# Substitutions in a minibinder against the condensin protein MksE

The site on MksE, a condensin complex protein from Bacteroidales, poses a problem of mixed chemistry. Its helices expose aliphatic and aromatic side chains among lysines, while the adjoining strands and loops offer both charges and open backbone groups. A binder must cover the nonpolar surface without stranding the polar groups it removes from water.

The target sequence is: MKYVQQVFDRLSRGGFISSDSIDESTRNIFVDIEDHQDDYSEYFEQIGFILEEGTGFFYFSRRESKTALVDKLKRFGHWIDILDFLKAWEPALGPGFTFIHADLMIKIDSDIELREKAKSLYENKVKNDEICDRLMEELSRQGFIEQLDDVAQRYQVTAAYRYLEDMVELIAFNEEDEKSE

The starting design, a helical minibinder of 94 residues, is: MSKEELVEKYASKLREFARLFEGGKKDEAEDKGKDILEEMVREIKDPNLLAEVIIDALHEVGLRLPTLPEFYGVLYKYFPDVLRQIISYGDAQQ

Folding the sequences together gives this model.
């Protein structure tokens, strides 16, 4: 286990380690977890964290206090709203997709329906540019997107985005989306 | 029935829900979740006690991903009033 501290530092705060991260050190950490998964799992279980694996990403889970459980239930509603906004903006959004902040801003400014969805994401009376900044910041903090270029504010969607899609699909029933099964 | 007995009863049923879902029986798990919540609503008339028993039973079982979102989905789709009561109860604890 080469990266026990780095894995803990990234995952203990609710983040992800994605196989397709733009950061080479993150990709190296991902490979080491895969190669030594039983060792990492045994170690972290001793300190109260369960190492979970999704398709192309790792994260922690743990037993939470009652207060933290209620906060998590509130966050599920927030993630439903975020994914509803993202799919309304770009139905093809998924791992590997790239975009720039300015294009999202233009779309929100020009599409009334999308703008109304954006305004519901954050309850404070925030301007459209602040909504976008908060959304990019939140998605980046969770590890669902990574910034490719700070000057252009270009982002790429990570494998961990599948976690958000999978979670919201489990929560929100959508009869129109069942046709391909 | 005491609060502790209610929590134990419904924690046991939630473990059965988790077993069904984690065993790949998604449709059976969804039906089980609906049955659990229907029974709870029938048995527990006080909204604060209902919310408290649900929170305590979920905490006792310790549902993880993806099982917790699946149960949340049953609340969200079929029992939105109960979901609101749970959130309101949690806010009142602050």
């Amino acid at each position: 286990m080469k990266y026990v501290q780095q894995v803990f530092d990234r995952l203990s705060r609710g983040g992800f380690i994605s196989s397709d991260s733009i950061d080479e050190s993150t990709r190296n950490i991902f490979v080491d977890i895969e190669d030594h998964q039983d060792d990492y799992s045994e170690y972290f279980e001793q300190i109260g964290f369960i190492l979970e694996e999704g398709t192309g990403f790792f994260y922690f889970s743990r037993r939470e206090s009652k207060t933290a459980l209620v906060d998590k239930l509130k966050r599920f509603g927030h993630w439903i709203d975020i994914l509803d906004f993202l799919k309304a903006w770009e139905p093809a959004l998924g791992p590997g997709f790239t975009f720039i902040h300015a294009d999202l801003m233009i779309k929100i400014d020009s599409d009334i329906e999308l703008r109304e969805k954006a305004k519901s994401l954050y309850e404070n009376k925030v301007k459209n540019d602040e909504i976008c900044d908060r959304l990019m910041e939140e998605l980046s903090r969770q590890g669902f997107i990574e910034q490719l270029d700070d000057v252009a504010q270009r982002y790429q969607v990570t494998a961990a985005y599948r976690y958000l899609e999978d979670m919201v699909e489990l929560i929100a029933f959508n009869e129109e989306d069942e046709k391909s099964e | 029935m005491s609060k502790e007995e209610l929590v134990e009863k419904y924690a046991s049923k939630l473990r059965e829900f988790a077993r069904l879902f984690e065993g790949g029986k998604k449709d059976e798990a969804e039906d089980k979740g609906k049955d659990i919540l229907e029974e709870m609503v029938r048995e527990i008339k006080d909204p604060n006690l209902l919310a408290e028993v649900i929170i305590d039973a979920l905490h006792e079982v310790g549902l993880r991903l993806p099982t917790l979102p699946e149960f949340y989905g049953v609340l969200y789709k079929y029992f939105p009033d109960v979901l609101r009561q749970i959130i309101s109860y949690g806010d009142a604890q602050q």

Every structure and outcome here reflects a computational prediction of the interface, and none is a laboratory measurement. Each trial modifies the template, meaning the best design up to that point.

## Trial 1: His59Asn/Arg64Asn/Ile87Tyr

Following His59Asn/Arg64Asn/Ile87Tyr, the binder is predicted to bind much more weakly. Binder His59 hydrogen-bonds to target Arg63 and Glu64 and rests against Ser65 and Lys66, whereas asparagine keeps only the Glu64 bond. Binder Asn64 gives up target Ile50 and reduces a salt bridge with Glu52 to a hydrogen bond. Binder Tyr87 retains its predecessor's partners, so the asparagines are the likelier causes, though neither is isolated.

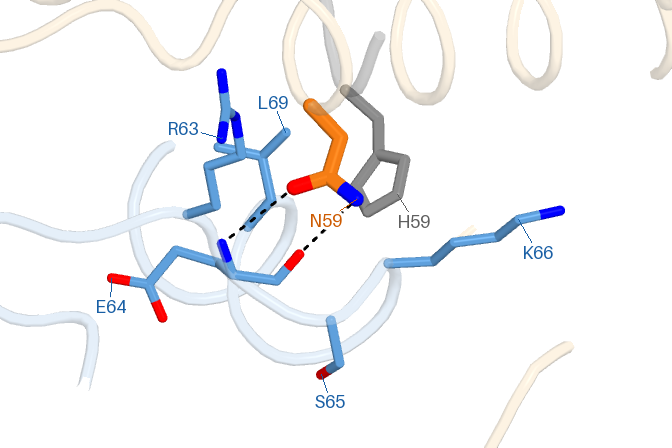
His59Asn, with the old side chain in gray, the new one in orange, and target Arg63, Glu64, Ser65, Lys66 and Leu69 in blue. Throughout, dashed lines are the polar contacts of just the one model drawn; a bond that most other predictions lack is treated as absent in the text.

## Trial 2: Val61Gln/Leu68Tyr/Lys77Trp

Were the binder to take on Val61Gln/Leu68Tyr/Lys77Trp, the expected result would be a large loss of binding. The variant cannot be placed reliably on the target. In the template, binder Leu68 lies against target Leu69 and Phe76, while the other two positions are marginal. Tyrosine may fit that nonpolar space poorly, but there are no new contacts to confirm this.

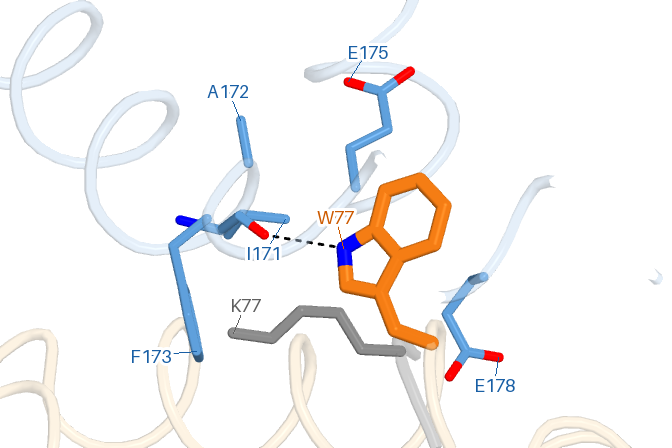
Lys77Trp, with target Ile171, Ala172, Phe173, Glu175 and Glu178.

## Trial 3: Gly73Ala

Gly73Ala seems to hurt predicted binding severely. Binder Gly73, in helix 4, only grazes target Leu170 and Ile171. The added methyl group meets Ile171, and binder Pro69 parts from target Leu170. So large a cost for so small a group suggests that the helix needs clearance here.

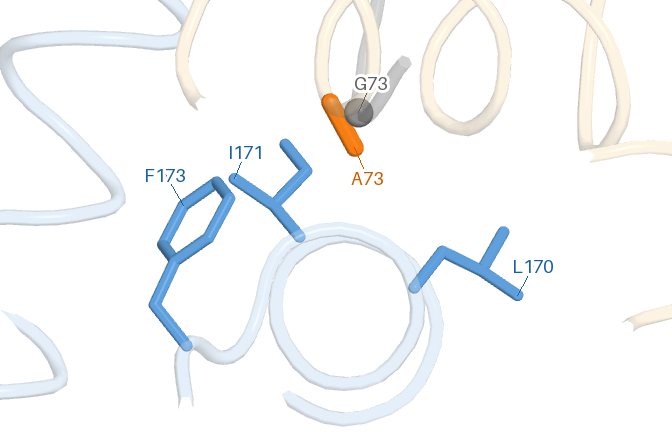
Gly73Ala, with target Leu170, Ile171 and Phe173.

## Trial 4: Leu68Phe/Ile86Val/Asp91Thr

The Leu68Phe/Ile86Val/Asp91Thr variant is judged worse than the template in modelled binding. Binder Phe68 keeps target Phe76 but exchanges Leu69 for Lys72 and Leu73, and binder Pro69 and Tyr72 lose target Ile171. Binder position 86 stays marginal, while Thr91 cannot form the aspartate's salt bridge with target Lys74. Either the shifted packing or the missing charge could be responsible.

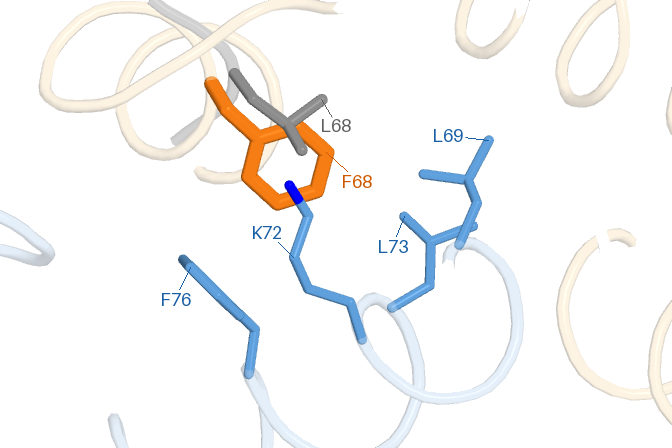
Leu68Phe, with target Leu69, Lys72, Leu73 and Phe76.

## Trial 5: Glu43Gln

Following Glu43Gln, the binder is predicted to bind about as strongly as before, and the starting design remains the template. Neither side chain at this helix 2 position has a lasting contact with MksE. The salt bridge from binder Arg64 to target Glu52 disappears, hinting that this pairing alone is not decisive.

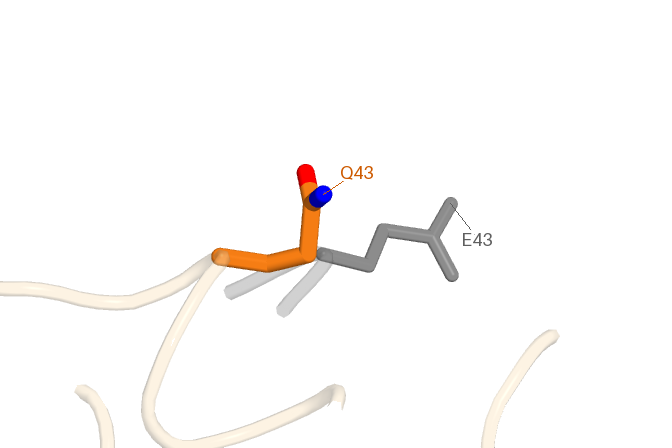
Glu43Gln, with no target residue near enough to be drawn.

## Trial 6: Val41Glu/Leu63Met/Pro69Asn

Were the binder to take on Val41Glu/Leu63Met/Pro69Asn, the expected result would be a large improvement in binding. Binder Pro69, in helix 4, touches target Phe76, Met167, Leu170 and Ile171. Asparagine keeps Phe76 and Met167 and adds a hydrogen bond to target Tyr163, which a proline side chain cannot make. Nearby, binder Leu65 gains a backbone hydrogen bond to target Ser61 and contact with Lys72.

Binder positions 41 and 63 have no persistent target partners before or after. Asn69 is therefore the most plausible contributor, although the others could act through the fold. All three substitutions enter the template.

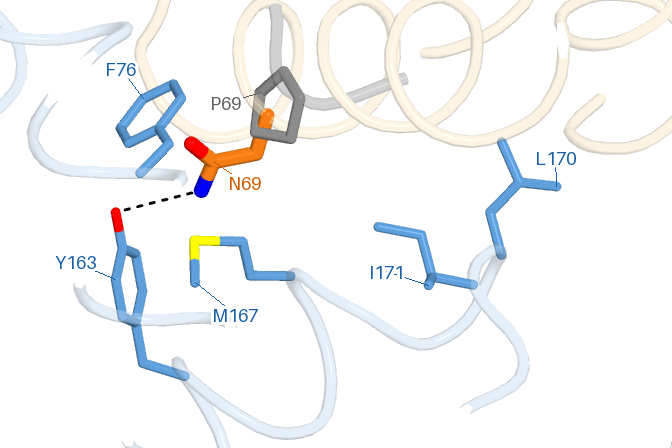
Pro69Asn, with target Phe76, Tyr163, Met167, Leu170 and Ile171.

## Trial 7: Lys26Tyr/Tyr72Trp/Lys77Trp

Lys26Tyr/Tyr72Trp/Lys77Trp seems to matter little for predicted binding and is not kept. Binder Trp72 still covers target Leu73 and Phe76, gaining Leu69 but losing Ile80 and a hydrogen bond to the Gly77 backbone. Binder Trp77 trades a hydrogen bond to the backbone of target Leu170 for contact with Ile171, and binder Tyr26 finds no stable partner. New nonpolar contact may offset the lost polar bonds.

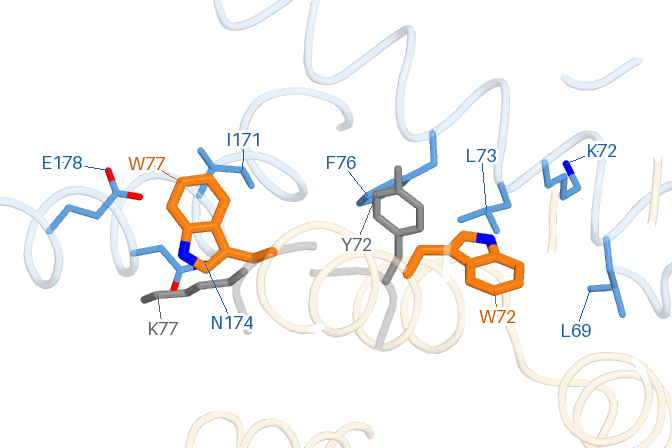
Tyr72Trp and Lys77Trp, with target residues including Leu69, Leu73, Phe76 and Ile171.

## Trial 8: Arg64Ser

The Arg64Ser variant is judged far worse than the template in modelled binding. From its loop, binder Arg64 lies across target Ile50 and pairs with Glu52, whereas serine scarcely reaches these strands. Binder Pro66 also loses target Tyr59. Since the salt bridge vanishes harmlessly in trial 5, arginine's length and packing probably matter alongside its charge.

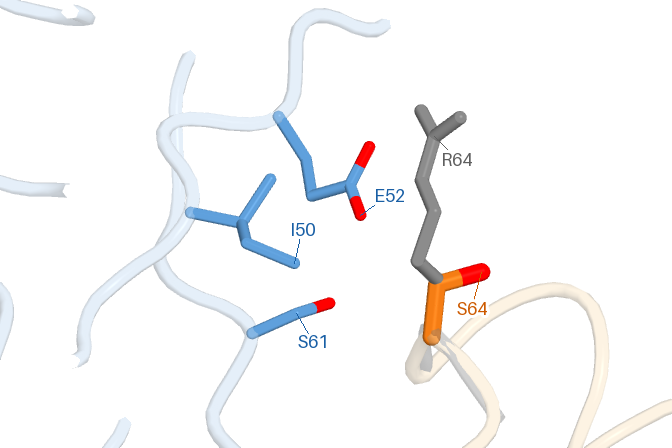
Arg64Ser, with target Ile50, Glu52 and Ser61.

## Trial 9: His59Phe/Gly62Ala/Ile87Met

Following His59Phe/Gly62Ala/Ile87Met, predicted binding is much weaker, and no dependable arrangement of the complex emerges. Phenylalanine lacks the ring nitrogens that let binder His59 bond to the backbone of target Glu64. Alanine may strain the binder loop near target Arg63, and methionine replaces an isoleucine resting on target Lys74. These effects cannot be separated.

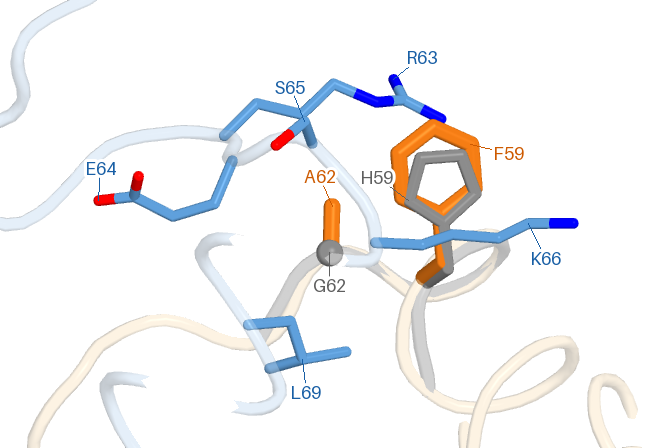
His59Phe and Gly62Ala, with target Arg63, Glu64, Ser65, Lys66 and Leu69.

## Trial 10: His59Glu/Pro66Thr/Asn69Leu

Were the binder to adopt His59Glu/Pro66Thr/Asn69Leu, a large loss of binding would be expected. Binder Glu59 keeps target Arg63 and Lys66 but loses Glu64 and Ser65. Binder Thr66 largely abandons the proline's contact with target Glu52 and Tyr59. Binder Leu69 gains target Leu170 but forfeits the hydrogen bond to Tyr163, so extra nonpolar contact apparently does not repay the combined losses.

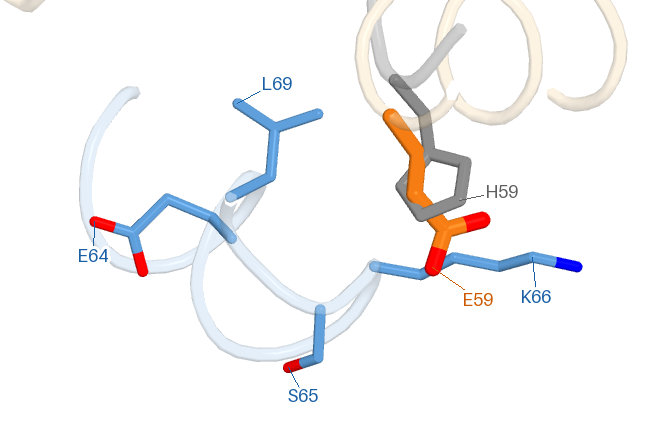
His59Glu, with target Glu64, Ser65, Lys66 and Leu69.

## Trial 11: Tyr72Arg

Tyr72Arg appears to hurt predicted binding greatly, leaving the binder's placement uncertain. Binder Tyr72 covers target Leu73, Phe76 and Ile80 and hydrogen-bonds to the Gly77 backbone. Arginine would bring a flexible, charged chain into this nonpolar patch. Together with the tolerance of tryptophan in trial 7, this suggests a need for an aromatic face.

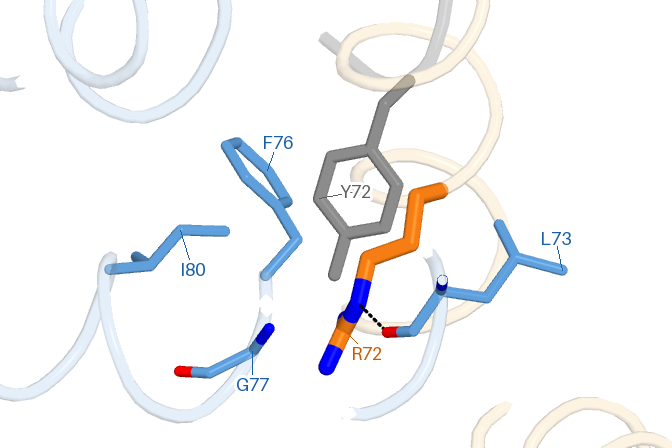
Tyr72Arg, with target Leu73, Phe76, Gly77 and Ile80.

## Trial 12: Arg64Asn/Lys77Ile/Gln94Asn

The Arg64Asn/Lys77Ile/Gln94Asn variant falls far below the template in computed binding. Binder Asn64 hardly reaches target Glu52, and neighbouring binder Leu65 and Pro66 lose contacts with the strands. Binder Ile77 meets target Ile171 instead of bonding to the Leu170 backbone, while binder Asn94 withdraws from target Thr67 and Asp71. Given trial 8, shortening binder residue 64 could account for much of the loss.

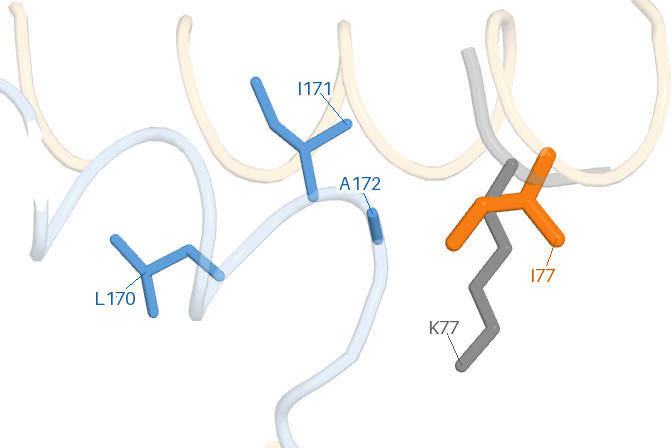
Lys77Ile, with target Leu170, Ile171 and Ala172.

## Trial 13: Asp56Glu/Leu68Pro/Tyr76Val

Following Asp56Glu/Leu68Pro/Tyr76Val, the binder is predicted to bind far more weakly, with no trustworthy bound structure. Proline may distort helix 4 where binder Leu68 meets target Leu69, Leu73 and Phe76. Valine lacks the reach of binder Tyr76 toward target Ile80 and Ile171, while glutamate preserves the charge facing target Lys66. The helix 4 changes are thus the stronger suspects.

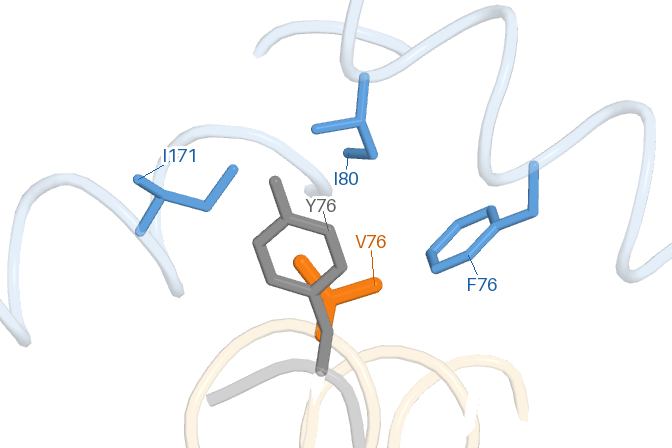
Tyr76Val, with target Phe76, Ile80 and Ile171.

## Trial 14: Glu70Phe

Were the binder to adopt Glu70Phe, an improvement in binding would be expected. Binder Glu70 only brushes target Leu170, whereas phenylalanine lies against both Glu169 and Leu170. Binder Lys26 also gains packing against target Glu169. The ring plausibly helps by covering the leucine while removing a negative charge near an acidic residue. Phe70 enters the template.

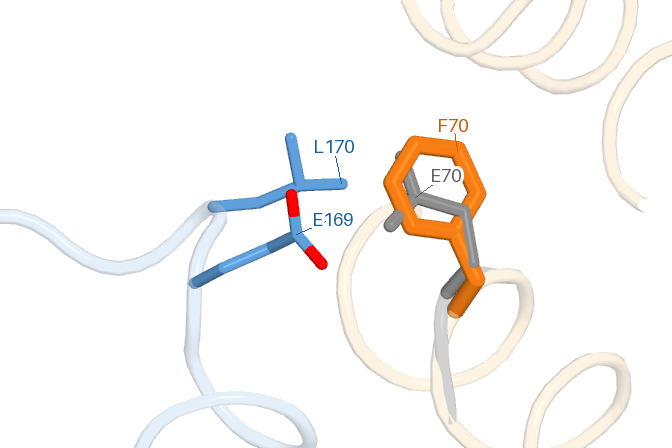
Glu70Phe, with target Glu169 and Leu170.

## Trial 15: Leu58Val/Gly73Phe/Tyr76Lys

Leu58Val/Gly73Phe/Tyr76Lys seems to damage predicted binding severely. In this template, binder Tyr76 spans target Leu73, Phe76, Gly77 and Ile80 and hydrogen-bonds to that helix's backbone, and lysine keeps none of this. Binder Val58 gains target Leu69, and binder Phe73 gains target Leu170 and Ile171. As with alanine in trial 3, however, more contact at binder position 73 may mean crowding.

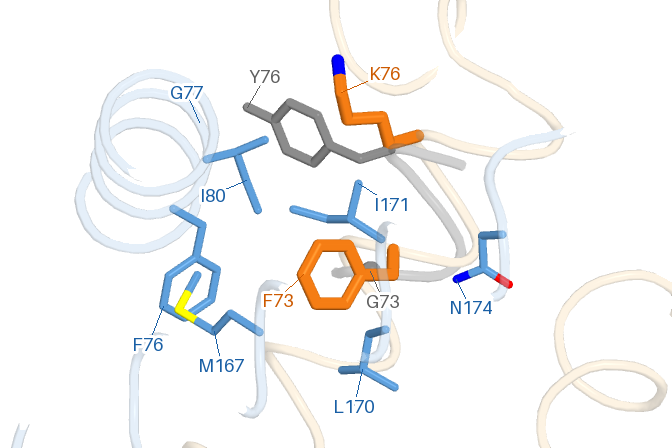
Tyr76Lys and Gly73Phe, with target residues including Phe76, Gly77, Ile80, Leu170 and Ile171.

## Trial 16: Leu65Asp

The Leu65Asp variant is judged roughly equivalent to the template in modelled binding and is not kept. At the start of helix 4, both residues touch target Tyr59, Ser61 and Tyr163 and bond to Ser61 through their backbone. Aspartate replaces packing against target Lys72 with a salt bridge and hydrogen-bonds to Tyr163. The cost of removing water from a carboxylate may cancel these gains.

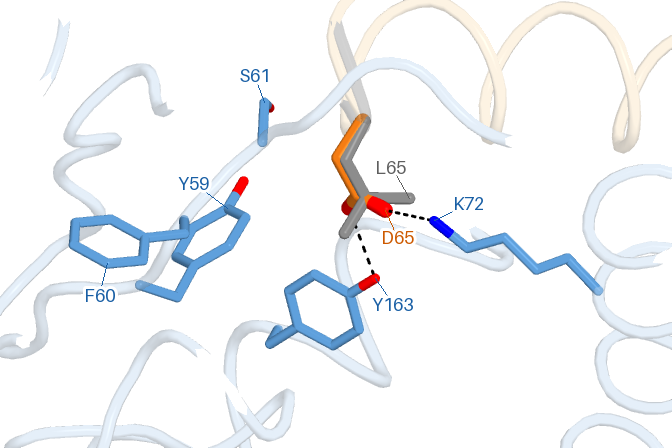
Leu65Asp, with target Tyr59, Phe60, Ser61, Lys72 and Tyr163.

## Trial 17: Leu65Val

Following Leu65Val, predicted binding is about as strong as before, and the template keeps leucine. Valine loses target Lys72 but retains Tyr59, Tyr163 and the backbone bond to Ser61. Leucine, aspartate and valine share these retained contacts, which suggests that backbone placement matters more here than side-chain identity.

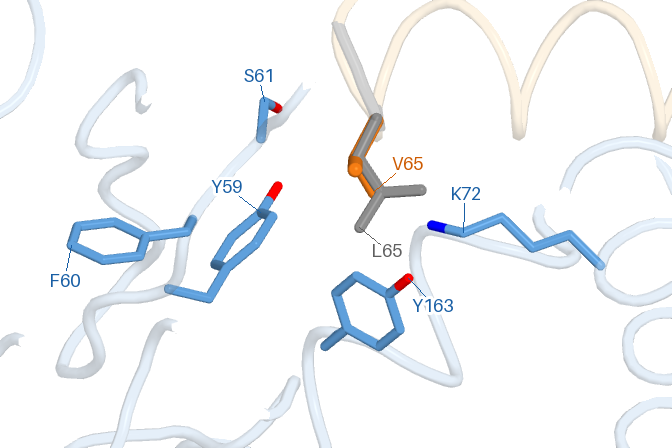
Leu65Val, with target Tyr59, Phe60, Ser61, Lys72 and Tyr163.

## Trial 18: Leu83Tyr

Were the binder to take on Leu83Tyr, essentially no change in binding would be expected. Either side chain reaches from helix 5 to target Leu73. Binder Ile87 gains that leucine and binder Lys77 bonds to the backbone of target Leu170, but binder Tyr76 loses its hydrogen bonds to the target helix. Contacts appear merely redistributed, and the template is unchanged.

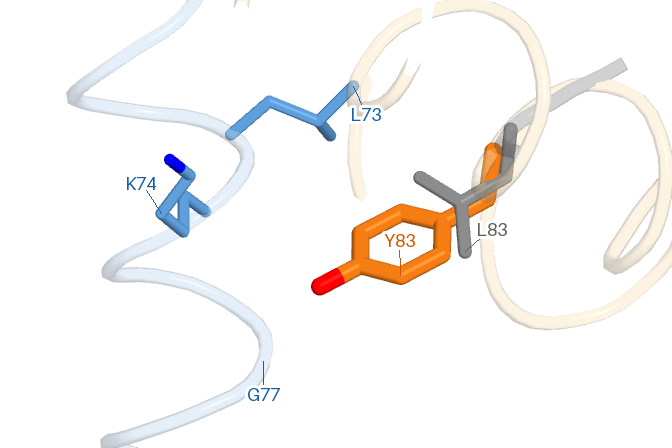
Leu83Tyr, with target Leu73, Lys74 and Gly77.

## The design carrying Val41Glu/Leu63Met/Pro69Asn/Glu70Phe

The best design overall combines trials 6 and 14. It has a confidently modelled interface and is predicted to bind far better than the starting design.

Its sequence is: MSKEELVEKYASKLREFARLFEGGKKDEAEDKGKDILEEMEREIKDPNLLAEVIIDALHEVGMRLPTLNFFYGVLYKYFPDVLRQIISYGDAQQ

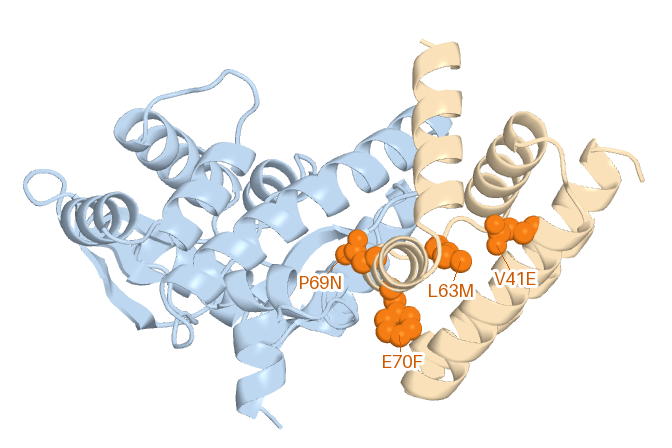
The whole final complex, with the target in pale blue, the binder in pale orange, and the Val41Glu/Leu63Met/Pro69Asn/Glu70Phe side chains as orange spheres.

## What MksE asks of a binder

The predictions favor an interface centred on binder helix 4, with leucine at 68 and aromatic residues at 72 and 76 covering the target's nonpolar face from Leu69 to Ile80. They also favor binder Phe70 against target Leu170 and, with less certain attribution, a hydrogen-bonding Asn69 facing target Tyr163.

Around this core, binder position 64 is best served by a long arginine reaching target Ile50 and Glu52. Binder His59 engages the target's Arg63 loop, and binder Asp56 and Asp91 pair with target Lys66 and Lys74, although these positions are varied only in combination. Binder positions 43, 65 and 83 tolerate the alternatives tried.

The predictions disfavor shortening binder Arg64, enlarging Gly73 and putting arginine in place of Tyr72. On the weaker evidence of combined substitutions, they also advise against replacing binder His59 or Leu68, or removing the aromatic ring of Tyr76.